Engineer: What surface does the binder cover on this ACT domain-containing protein from Phycisphaerae?

Analyst: It covers an exposed strand edge, the neighbouring helix and the largely hydrophobic groove between them. The structures and binding outcomes here are all computed, not measured.

Engineer: The target sequence is MFNIDTCTVYNFHLPDHPGVLLAFANRLRTADIPLKALWAQGKSKVDARIRCIPERDPQFRDFAQSAELELNEEIVVYITAIDSGGEFHKLLERIASANININEMQAVNFGGETGWMIWTDEEQIEPLIESIR

The starting binder, an 83-residue minibinder, is GVTVEYRARRTKNGLTAKATRYDDDDDDDDDDDNPSISFTIDKKGDWTLSARLGRYADPAVSAFFFNALDRYEADADAFLAAQ

This is the structural model for those sequences.
């Protein structure tokens, strides 16, 4: 059985220099801005794409504005299930059968419980949720 | 044409694998040129997957994903059996 929700992922860019991500994390800690999740991906030699899910969205948005970060907001579909076998294939087949696009997916299985985060086009969010239900 | 690369490596922490689908028809200046999937699994069977697909609704891309997943699962089963 799939449990389905949505969440907002904030993304922006930082210079891909040694220590920049650490300095950014220290700014968040000093400002008392907790995150649920943080990803960093080198996009080029001079630029890194940062994605995060804050505990408190308005607090993070205020911080980002004062830090002059160029935020982009993405709504992602978050799905969990106890995956005893075949649940992942079942999920993928439903999405493909509904002709729903997946731009990107992240998945984690820990102790037999799996979580999926799926990036799709904004107009396809509700169809995606319905295809899984 | 289309080429699929698949690489799997045993690391000190587990098994890591990556599949990439290359298409000769290059959509120049696209920052996500080729579908790719990365997979890790540790000795306890906990795993992660990261996929950049772009056009999963394209049957060729979804078939790539299913085929890559089958290969990851076979390698993961062999890895865990050897533990």
């Amino acid at each position: 059985m799939f449990n389905i929700d949505t969440c907002t992922v904030y993304n922006f860019h930082l210079p891909d220099h040694p220590g920049v991500l650490l300095a950014f994390a220290n700014r968040l800690r000093t400002a008392d801005i907790p995150l649920k999740a943080l990803w960093a991906q080198g996009k080029s030699k001079v630029d890194a794409r940062i994605r995060c899910i804050p505990e408190r969205d308005p607090q993070f948005r205020d911080f980002a504005q004062s830090a002059e970060l160029e935020l982009n907001e993405e709504i992602v579909v978050y799905i969990t299930a106890i995956d005893s076998g075949g649940e992942f294939h079942k999920l993928l087949e439903r999405i493909a059968s509904a002709n729903i696009n997946i731009n990107e997916m992240q998945a984690v299985n820990f102790g037999g419980e799996t979580g999926w985060m799926i990036w799709t086009d904004e107009e396809q969010i509700e169809p995606l949720i319905e295809s899984i239900r | 044409g289309v080429t699929v690369e698949y690489r799997a490596r045993r690391t000190k922490n587990g098994l890591t694998a990556k599949a990439t689908r290359y298409d000769d028809d290059d959509d120049d200046d696209d920052d996500d040129d080729n579908p790719s999937i990365s997979f890790t699994i540790d000795k306890k069977g906990d795993w992660t997957l990261s996929a950049r697909l772009g056009r999963y609704a394209d049957p060729a891309v979804s078939a790539f994903f299913f085929n890559a997943l089958d290969r990851y699962e076979a390698d993961a089963d062999a890895f865990l059996a050897a533990q």

How do they meet?

Analyst: The binder's fourth strand and the following loop pair with target N101 to N109 through backbone hydrogen bonds. Its helix lies against the target helix around F88, H89 and L92. Each variant is compared with the parent sequence, meaning the best design so far.

Engineer: Consider T20V in the binder. Does it raise, lower or preserve binding?

Analyst: It lowers predicted binding. Position 20, on the binder's second strand, has no steady target contact as threonine or valine. Binder F65 loses its packing on target M105, so the effect may be indirect, though the contacts don't show how.

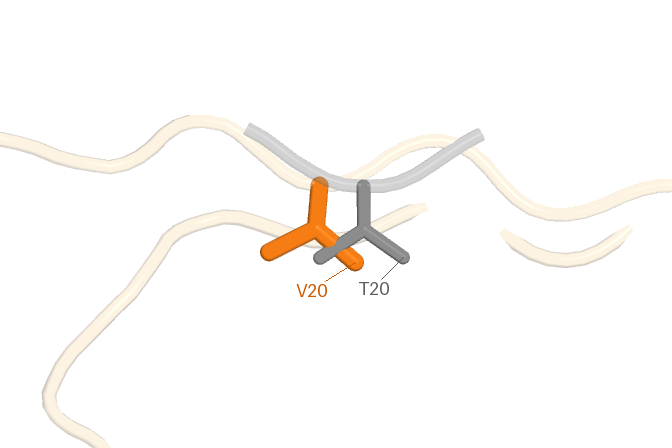
The T20V swap has no target residue close enough to draw; close-ups show old side chains in gray, new ones in orange and target residues in blue. Here and below, any dashes link polar atoms that lie close in one sampled model; a bond that most other predictions lack is treated as absent in the text.

Engineer: Does the L53Y variant bind more tightly than the parent sequence?

Analyst: No, predicted binding is far weaker. L53, in the binder's loop, packs against target I102 and shares a backbone hydrogen bond with N103. With tyrosine, no reliable complex emerges. Its larger, rigid ring may fit poorly beside the paired backbones.

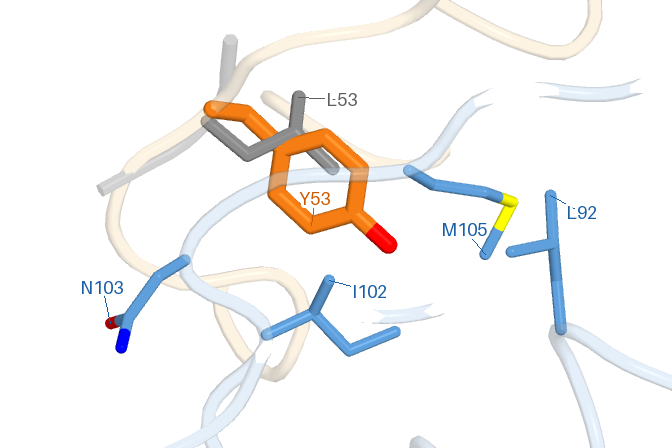
L53Y is shown with target L92, I102, N103 and M105.

Engineer: If L53I with E73S were built, would it beat the parent sequence?

Analyst: Probably not; it is expected to fall far short, with no dependable placement on the target. Isoleucine keeps position 53 hydrophobic but branches closer to the backbone, which might disturb the pairing with target N103. Serine shortens a binder helix residue that only grazes target H89. Either swap could be responsible.

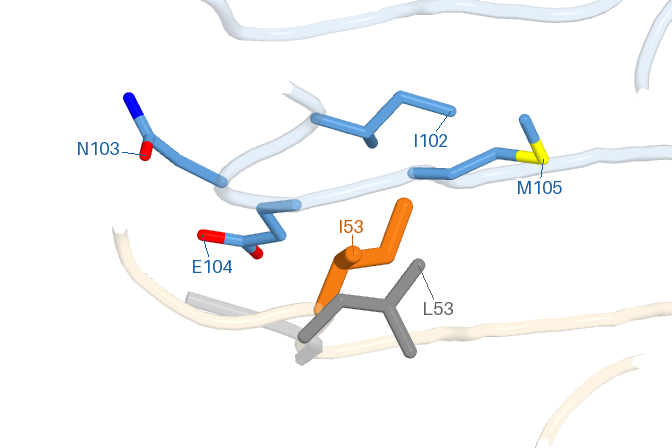
L53I is laid onto the earlier design's pose, with target I102, N103, E104 and M105.

Engineer: Which way do A51F and F65H together shift affinity?

Analyst: Sharply downward in the prediction, and the binding arrangement becomes uncertain. Binder A51 pairs its backbone with target M105, while F65 on the binder's helix rests on target L92 and M105. A large ring could crowd the strand, and polar histidine could suit that greasy patch poorly, but the effects aren't separated.

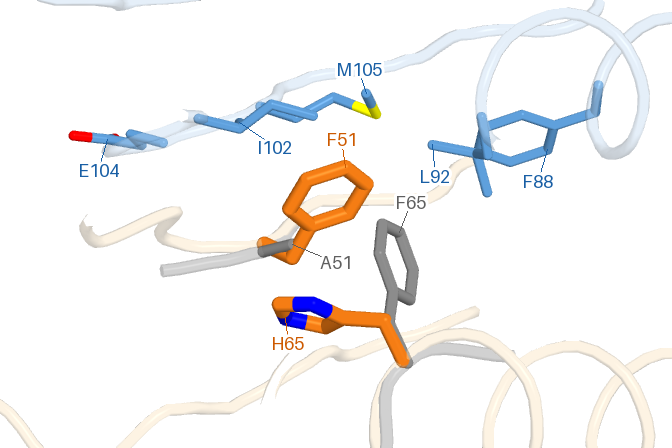
A51F and F65H are laid onto the earlier design's pose, with target F88, L92, I102, E104 and M105.

Engineer: Would D31E with L49A bind any differently from the parent sequence?

Analyst: Yes, it is predicted to bind much more weakly, with no trustworthy docking. Binder D31 is a loop residue without steady target contact. L49, on the pairing strand, packs against target F88 and bonds to the backbone of A107. Alanine removes most of that hydrophobic side chain, making it the likelier, though unproven, cause.

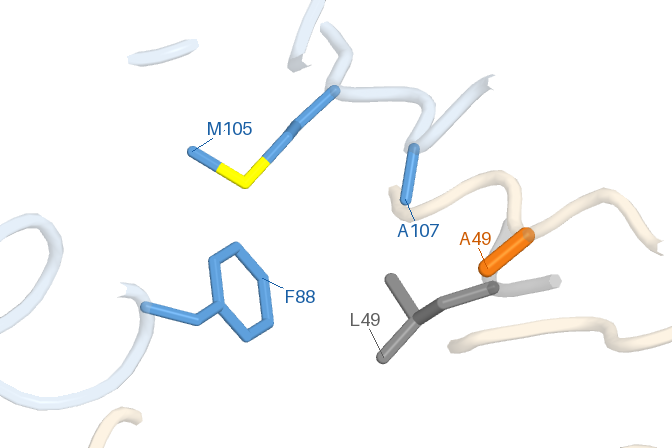
L49A is shown with target F88, M105 and A107.

Engineer: Is Y56F bad news for binding?

Analyst: Yes, predicted binding falls. Y56, in the binder's loop, hydrogen-bonds to the backbone of target L92 and packs on I95, A96 and I102. Phenylalanine lacks the hydroxyl for that bond. It packs on L92, A96 and I102, but both it and binder A57 lose their backbone bonds to target N101. Binder F65 gains contact with target F88, apparently too little to compensate.

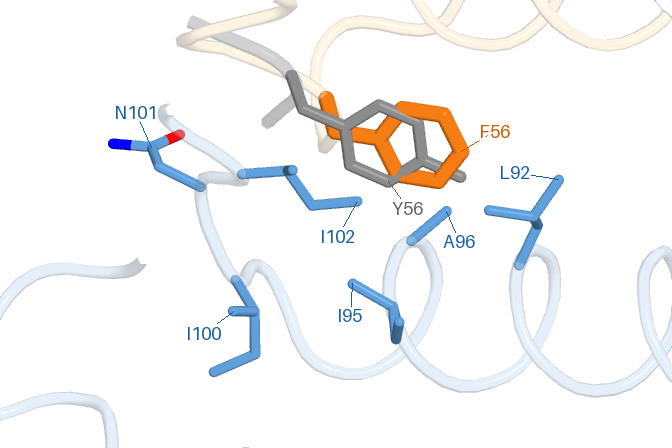
Y56F is shown with target L92, I95, A96, I100, N101 and I102.

Engineer: Take W47I with L49V. Is binding raised, lowered or preserved?

Analyst: It is lowered greatly in the prediction, leaving no convincing complex. Binder W47 spreads across target F88, A107, N109 and T114, and its backbone pairs with N109. L49 also meets F88. Both replacements suit strands but are smaller, so together they may leave this surface poorly covered.

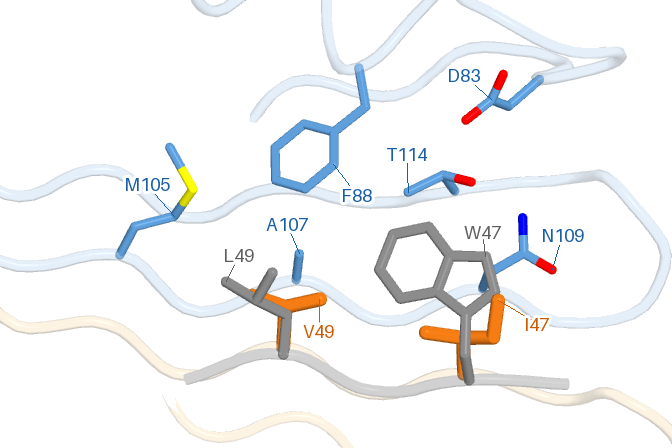
W47I and L49V are shown with target D83, F88, M105, A107, N109 and T114.

Engineer: Does the variant with G45L and L69F bind more tightly?

Analyst: No, computed binding is much weaker and its position is unresolved. Binder G45, on the pairing strand, only brushes target N109, while L69 on the binder's helix nestles against target F88 and H89. Both swaps add bulk, so crowding at either site is plausible.

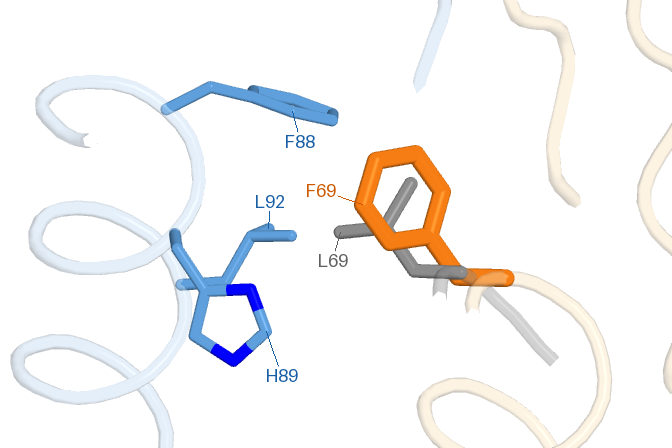
L69F is shown with target F88, H89 and L92.

Engineer: Would a variant carrying A51E and R52K beat the parent sequence?

Analyst: Probably not; it is predicted to fall short, again without a reliable placement. Glutamate brings a charge to the binder position paired with target M105. Lysine preserves the charge of R52, which only skims target Q41, N103 and E104. Both replacements of A51 so far are larger, suggesting limited room, but neither comes alone.

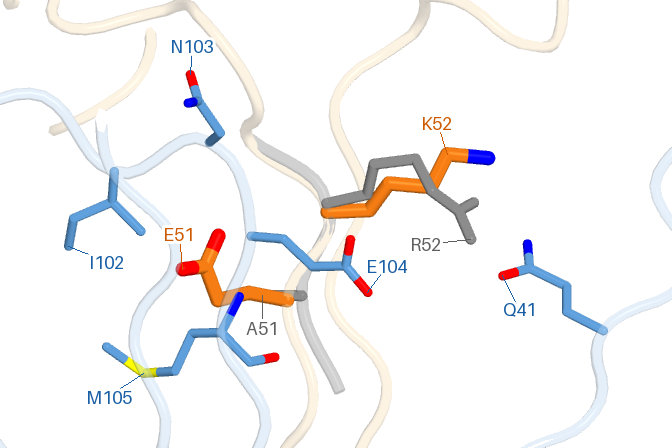
A51E and R52K are laid onto the earlier design's pose, with target Q41, I102, N103, E104 and M105.

Engineer: Predict the direction of affinity for L49I with F65I.

Analyst: It likely drops steeply, and no credible binding geometry remains. Binder L49 meets target F88, and F65 meets target L92 and M105. Both positions stay hydrophobic, so shape and reach probably matter too. Isoleucine also suits a helix less well than a strand, which might count at position 65.

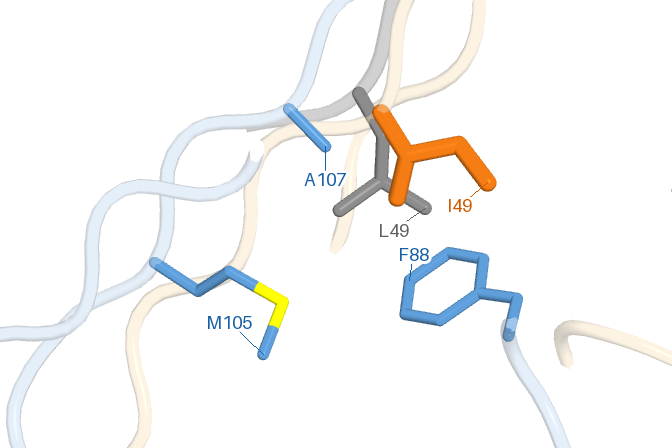
L49I is laid onto the earlier design's pose, with target F88, M105 and A107.

Engineer: Would L53K with G54A change how the binder holds on?

Analyst: Yes, it is expected to bind far more weakly, with no well-defined complex. Lysine places a charge where binder L53 packs on target I102. Alanine adds a methyl at G54, whose backbone bonds to target N101 and N103. Every replacement of L53 so far accompanies a large drop, which casts suspicion on lysine without clearing alanine.

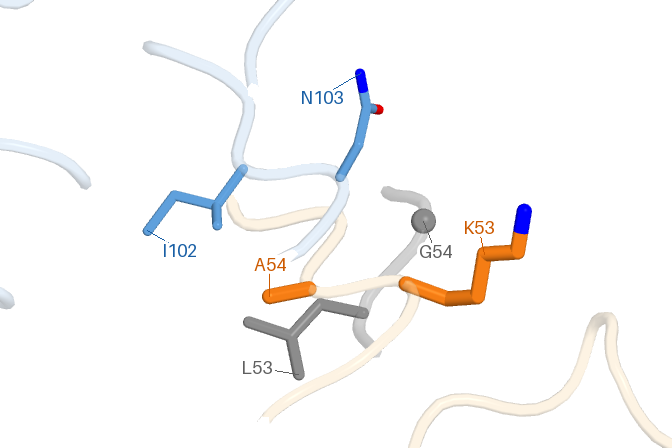
G54A and L53K are laid onto the earlier design's pose, with target I102 and N103.

Engineer: Are D31H and R55K together bad news?

Analyst: Yes, very bad news in the prediction, which finds no dependable docking. Both are binder loop positions: D31 has no steady target contact, and R55 makes only glancing contact with target N101 and I102. These contacts don't explain so large a loss.

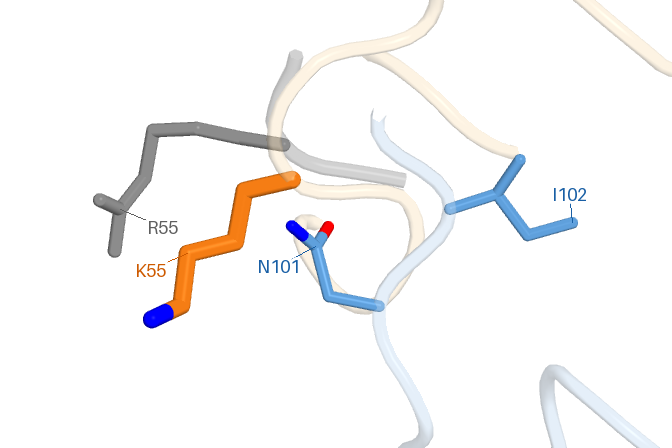
R55K is laid onto the earlier design's pose, with target N101 and I102.

Engineer: Consider D46N. Does it raise, lower or preserve binding?

Analyst: It raises predicted binding, so N46 joins the parent sequence. On the binder's pairing strand, aspartate and asparagine both pack against target F110 and hydrogen-bond to the backbone of G111. Since those contacts stay the same, the gain may come from removing a negative charge beside an aromatic ring while keeping a similar shape.

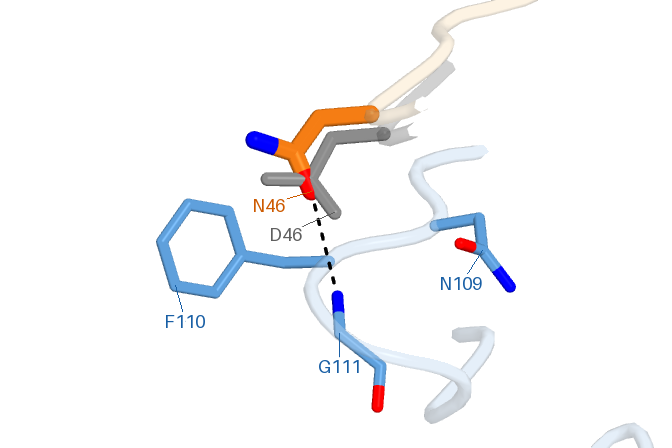
D46N is shown with target N109, F110 and G111.

Engineer: With N46 in place, does Y56F bind more tightly than the parent sequence?

Analyst: No, modelled binding is far weaker. The bond to target L92 disappears, as do the packing on I95 and this residue's backbone bond to N101. The ring now touches A96, N101 and I102. Binder G54 loses its bonds to target N101 and N103, and A57 its packing on N101, suggesting that the hydroxyl helps seat this version of the loop.

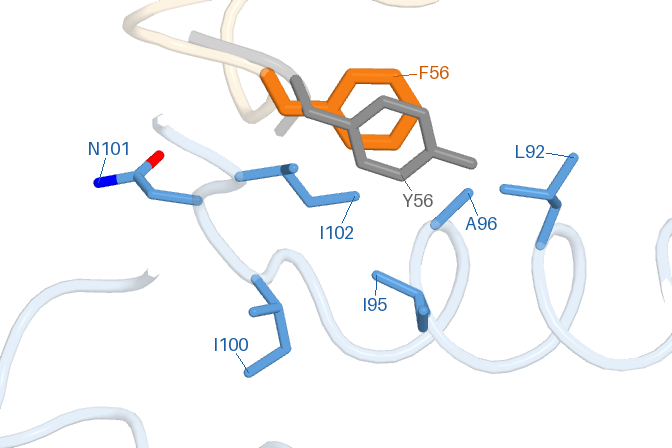
Y56F is shown with target L92, I95, A96, I100, N101 and I102.

Engineer: If L49V and Y56F were combined, would that beat the parent sequence?

Analyst: Probably not; it is predicted to fall well short. In this parent sequence, L49 reaches target F88 and M105. The shorter valine keeps F88 and the backbone bond to A107 but loses M105. F56 packs on target I95, A96 and I102 without the bonds to L92 and N101. Y56F alone already costs heavily, so valine's share is unclear.

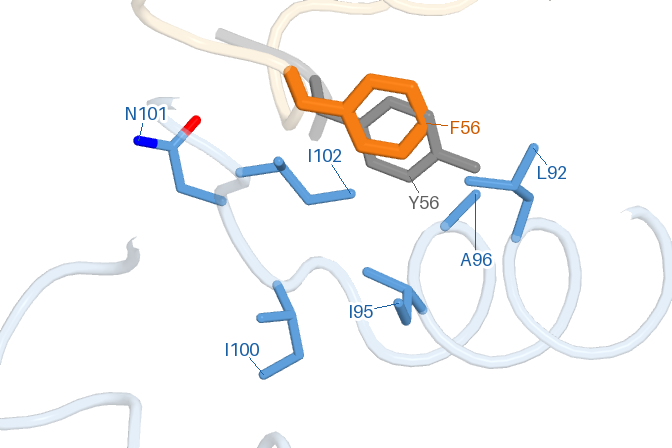
Y56F is shown with target L92, I95, A96, I100, N101 and I102.

Engineer: Which way does G54M with Y56F shift affinity?

Analyst: Upward; affinity likely rises, and both swaps enter the parent sequence. Glycine has no side chain, whereas M54 packs against target I102 and M105, trading backbone bonds to N101 and N103 for one to I102. F56 loses the hydroxyl bond but packs on target L92, I95, A96 and I102 and keeps its backbone bond to N101.

Elsewhere, binder F66 gains contact with target A96, while W47 leaves F88, S50 loses its bond to Q106, and L53 stops packing on I102. Because Y56F alone does badly in the same parent sequence, methionine makes the difference, perhaps by filling the groove and reseating the loop. Its value alongside tyrosine is unknown.

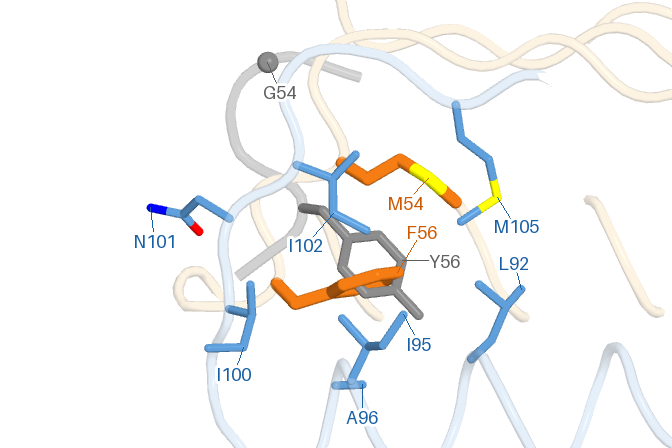
Y56F and G54M are shown with target L92, I95, A96, I100, N101, I102 and M105.

Engineer: Would S38E leave binding any different?

Analyst: No, predicted binding is essentially unchanged, and the parent sequence keeps serine. Position 38, on the binder's third strand, makes no steady target contact with either side chain, which fits the added charge mattering little.

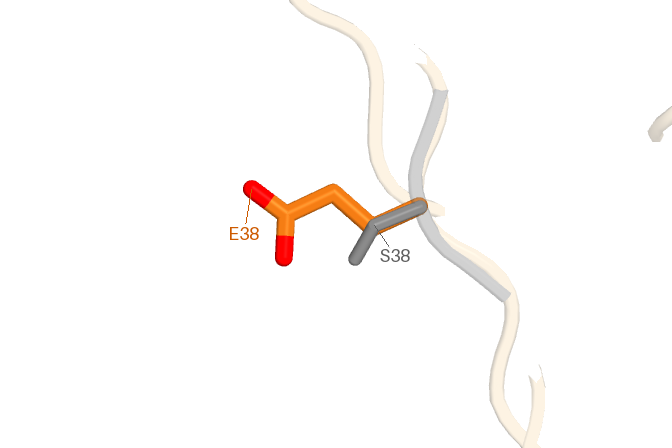
S38E is shown, with no target residue close enough to draw.

Engineer: Which design comes out best overall?

Analyst: The one carrying D46N, G54M and Y56F. It is predicted to bind far better than the starting binder, with a confidently modelled interface.

Its sequence is GVTVEYRARRTKNGLTAKATRYDDDDDDDDDDDNPSISFTIDKKGNWTLSARLMRFADPAVSAFFFNALDRYEADADAFLAAQ

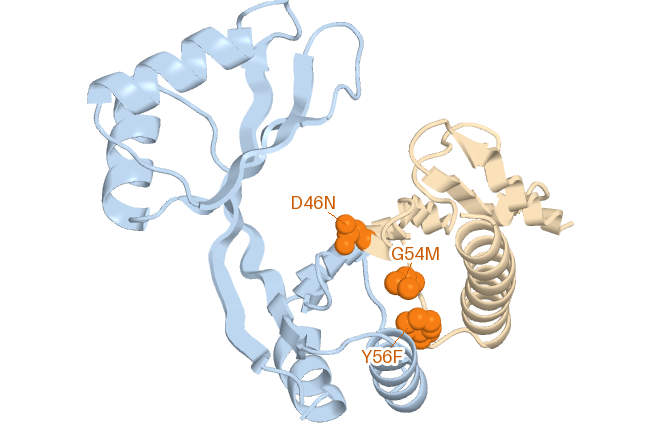
The final complex shows the target in pale blue, the binder in pale orange and side chains that differ from the start as orange spheres.

Engineer: What does this target want from a binder?

Analyst: The predictions favor continuous backbone pairing along target N101 to N109, backed by well-fitted hydrophobic side chains. On the binder's strand, that means neutral, polar N46 by target F110 and G111, broad W47 over A107, N109, T114 and W116, and L49 against F88 and M105. Small A51 and the original L53 continue the pairing. In the loop, M54 covers target I102 and M105, and F56 fills the patch formed by L92, I95, A96 and I102.

The binder's helix adds hydrophobic F66 against target L92, E93 and A96, and L69 against F88 and H89. Binder E73 hydrogen-bonds to target H89, and D32 forms a salt bridge with K43, though neither one's contribution is isolated.

The predictions disfavor removing the hydroxyl at 56 without methionine at 54, and replacing L53. With less certainty, since those swaps come in pairs, they also disfavor shrinking W47 or L49, enlarging A51 or L69, and replacing F65.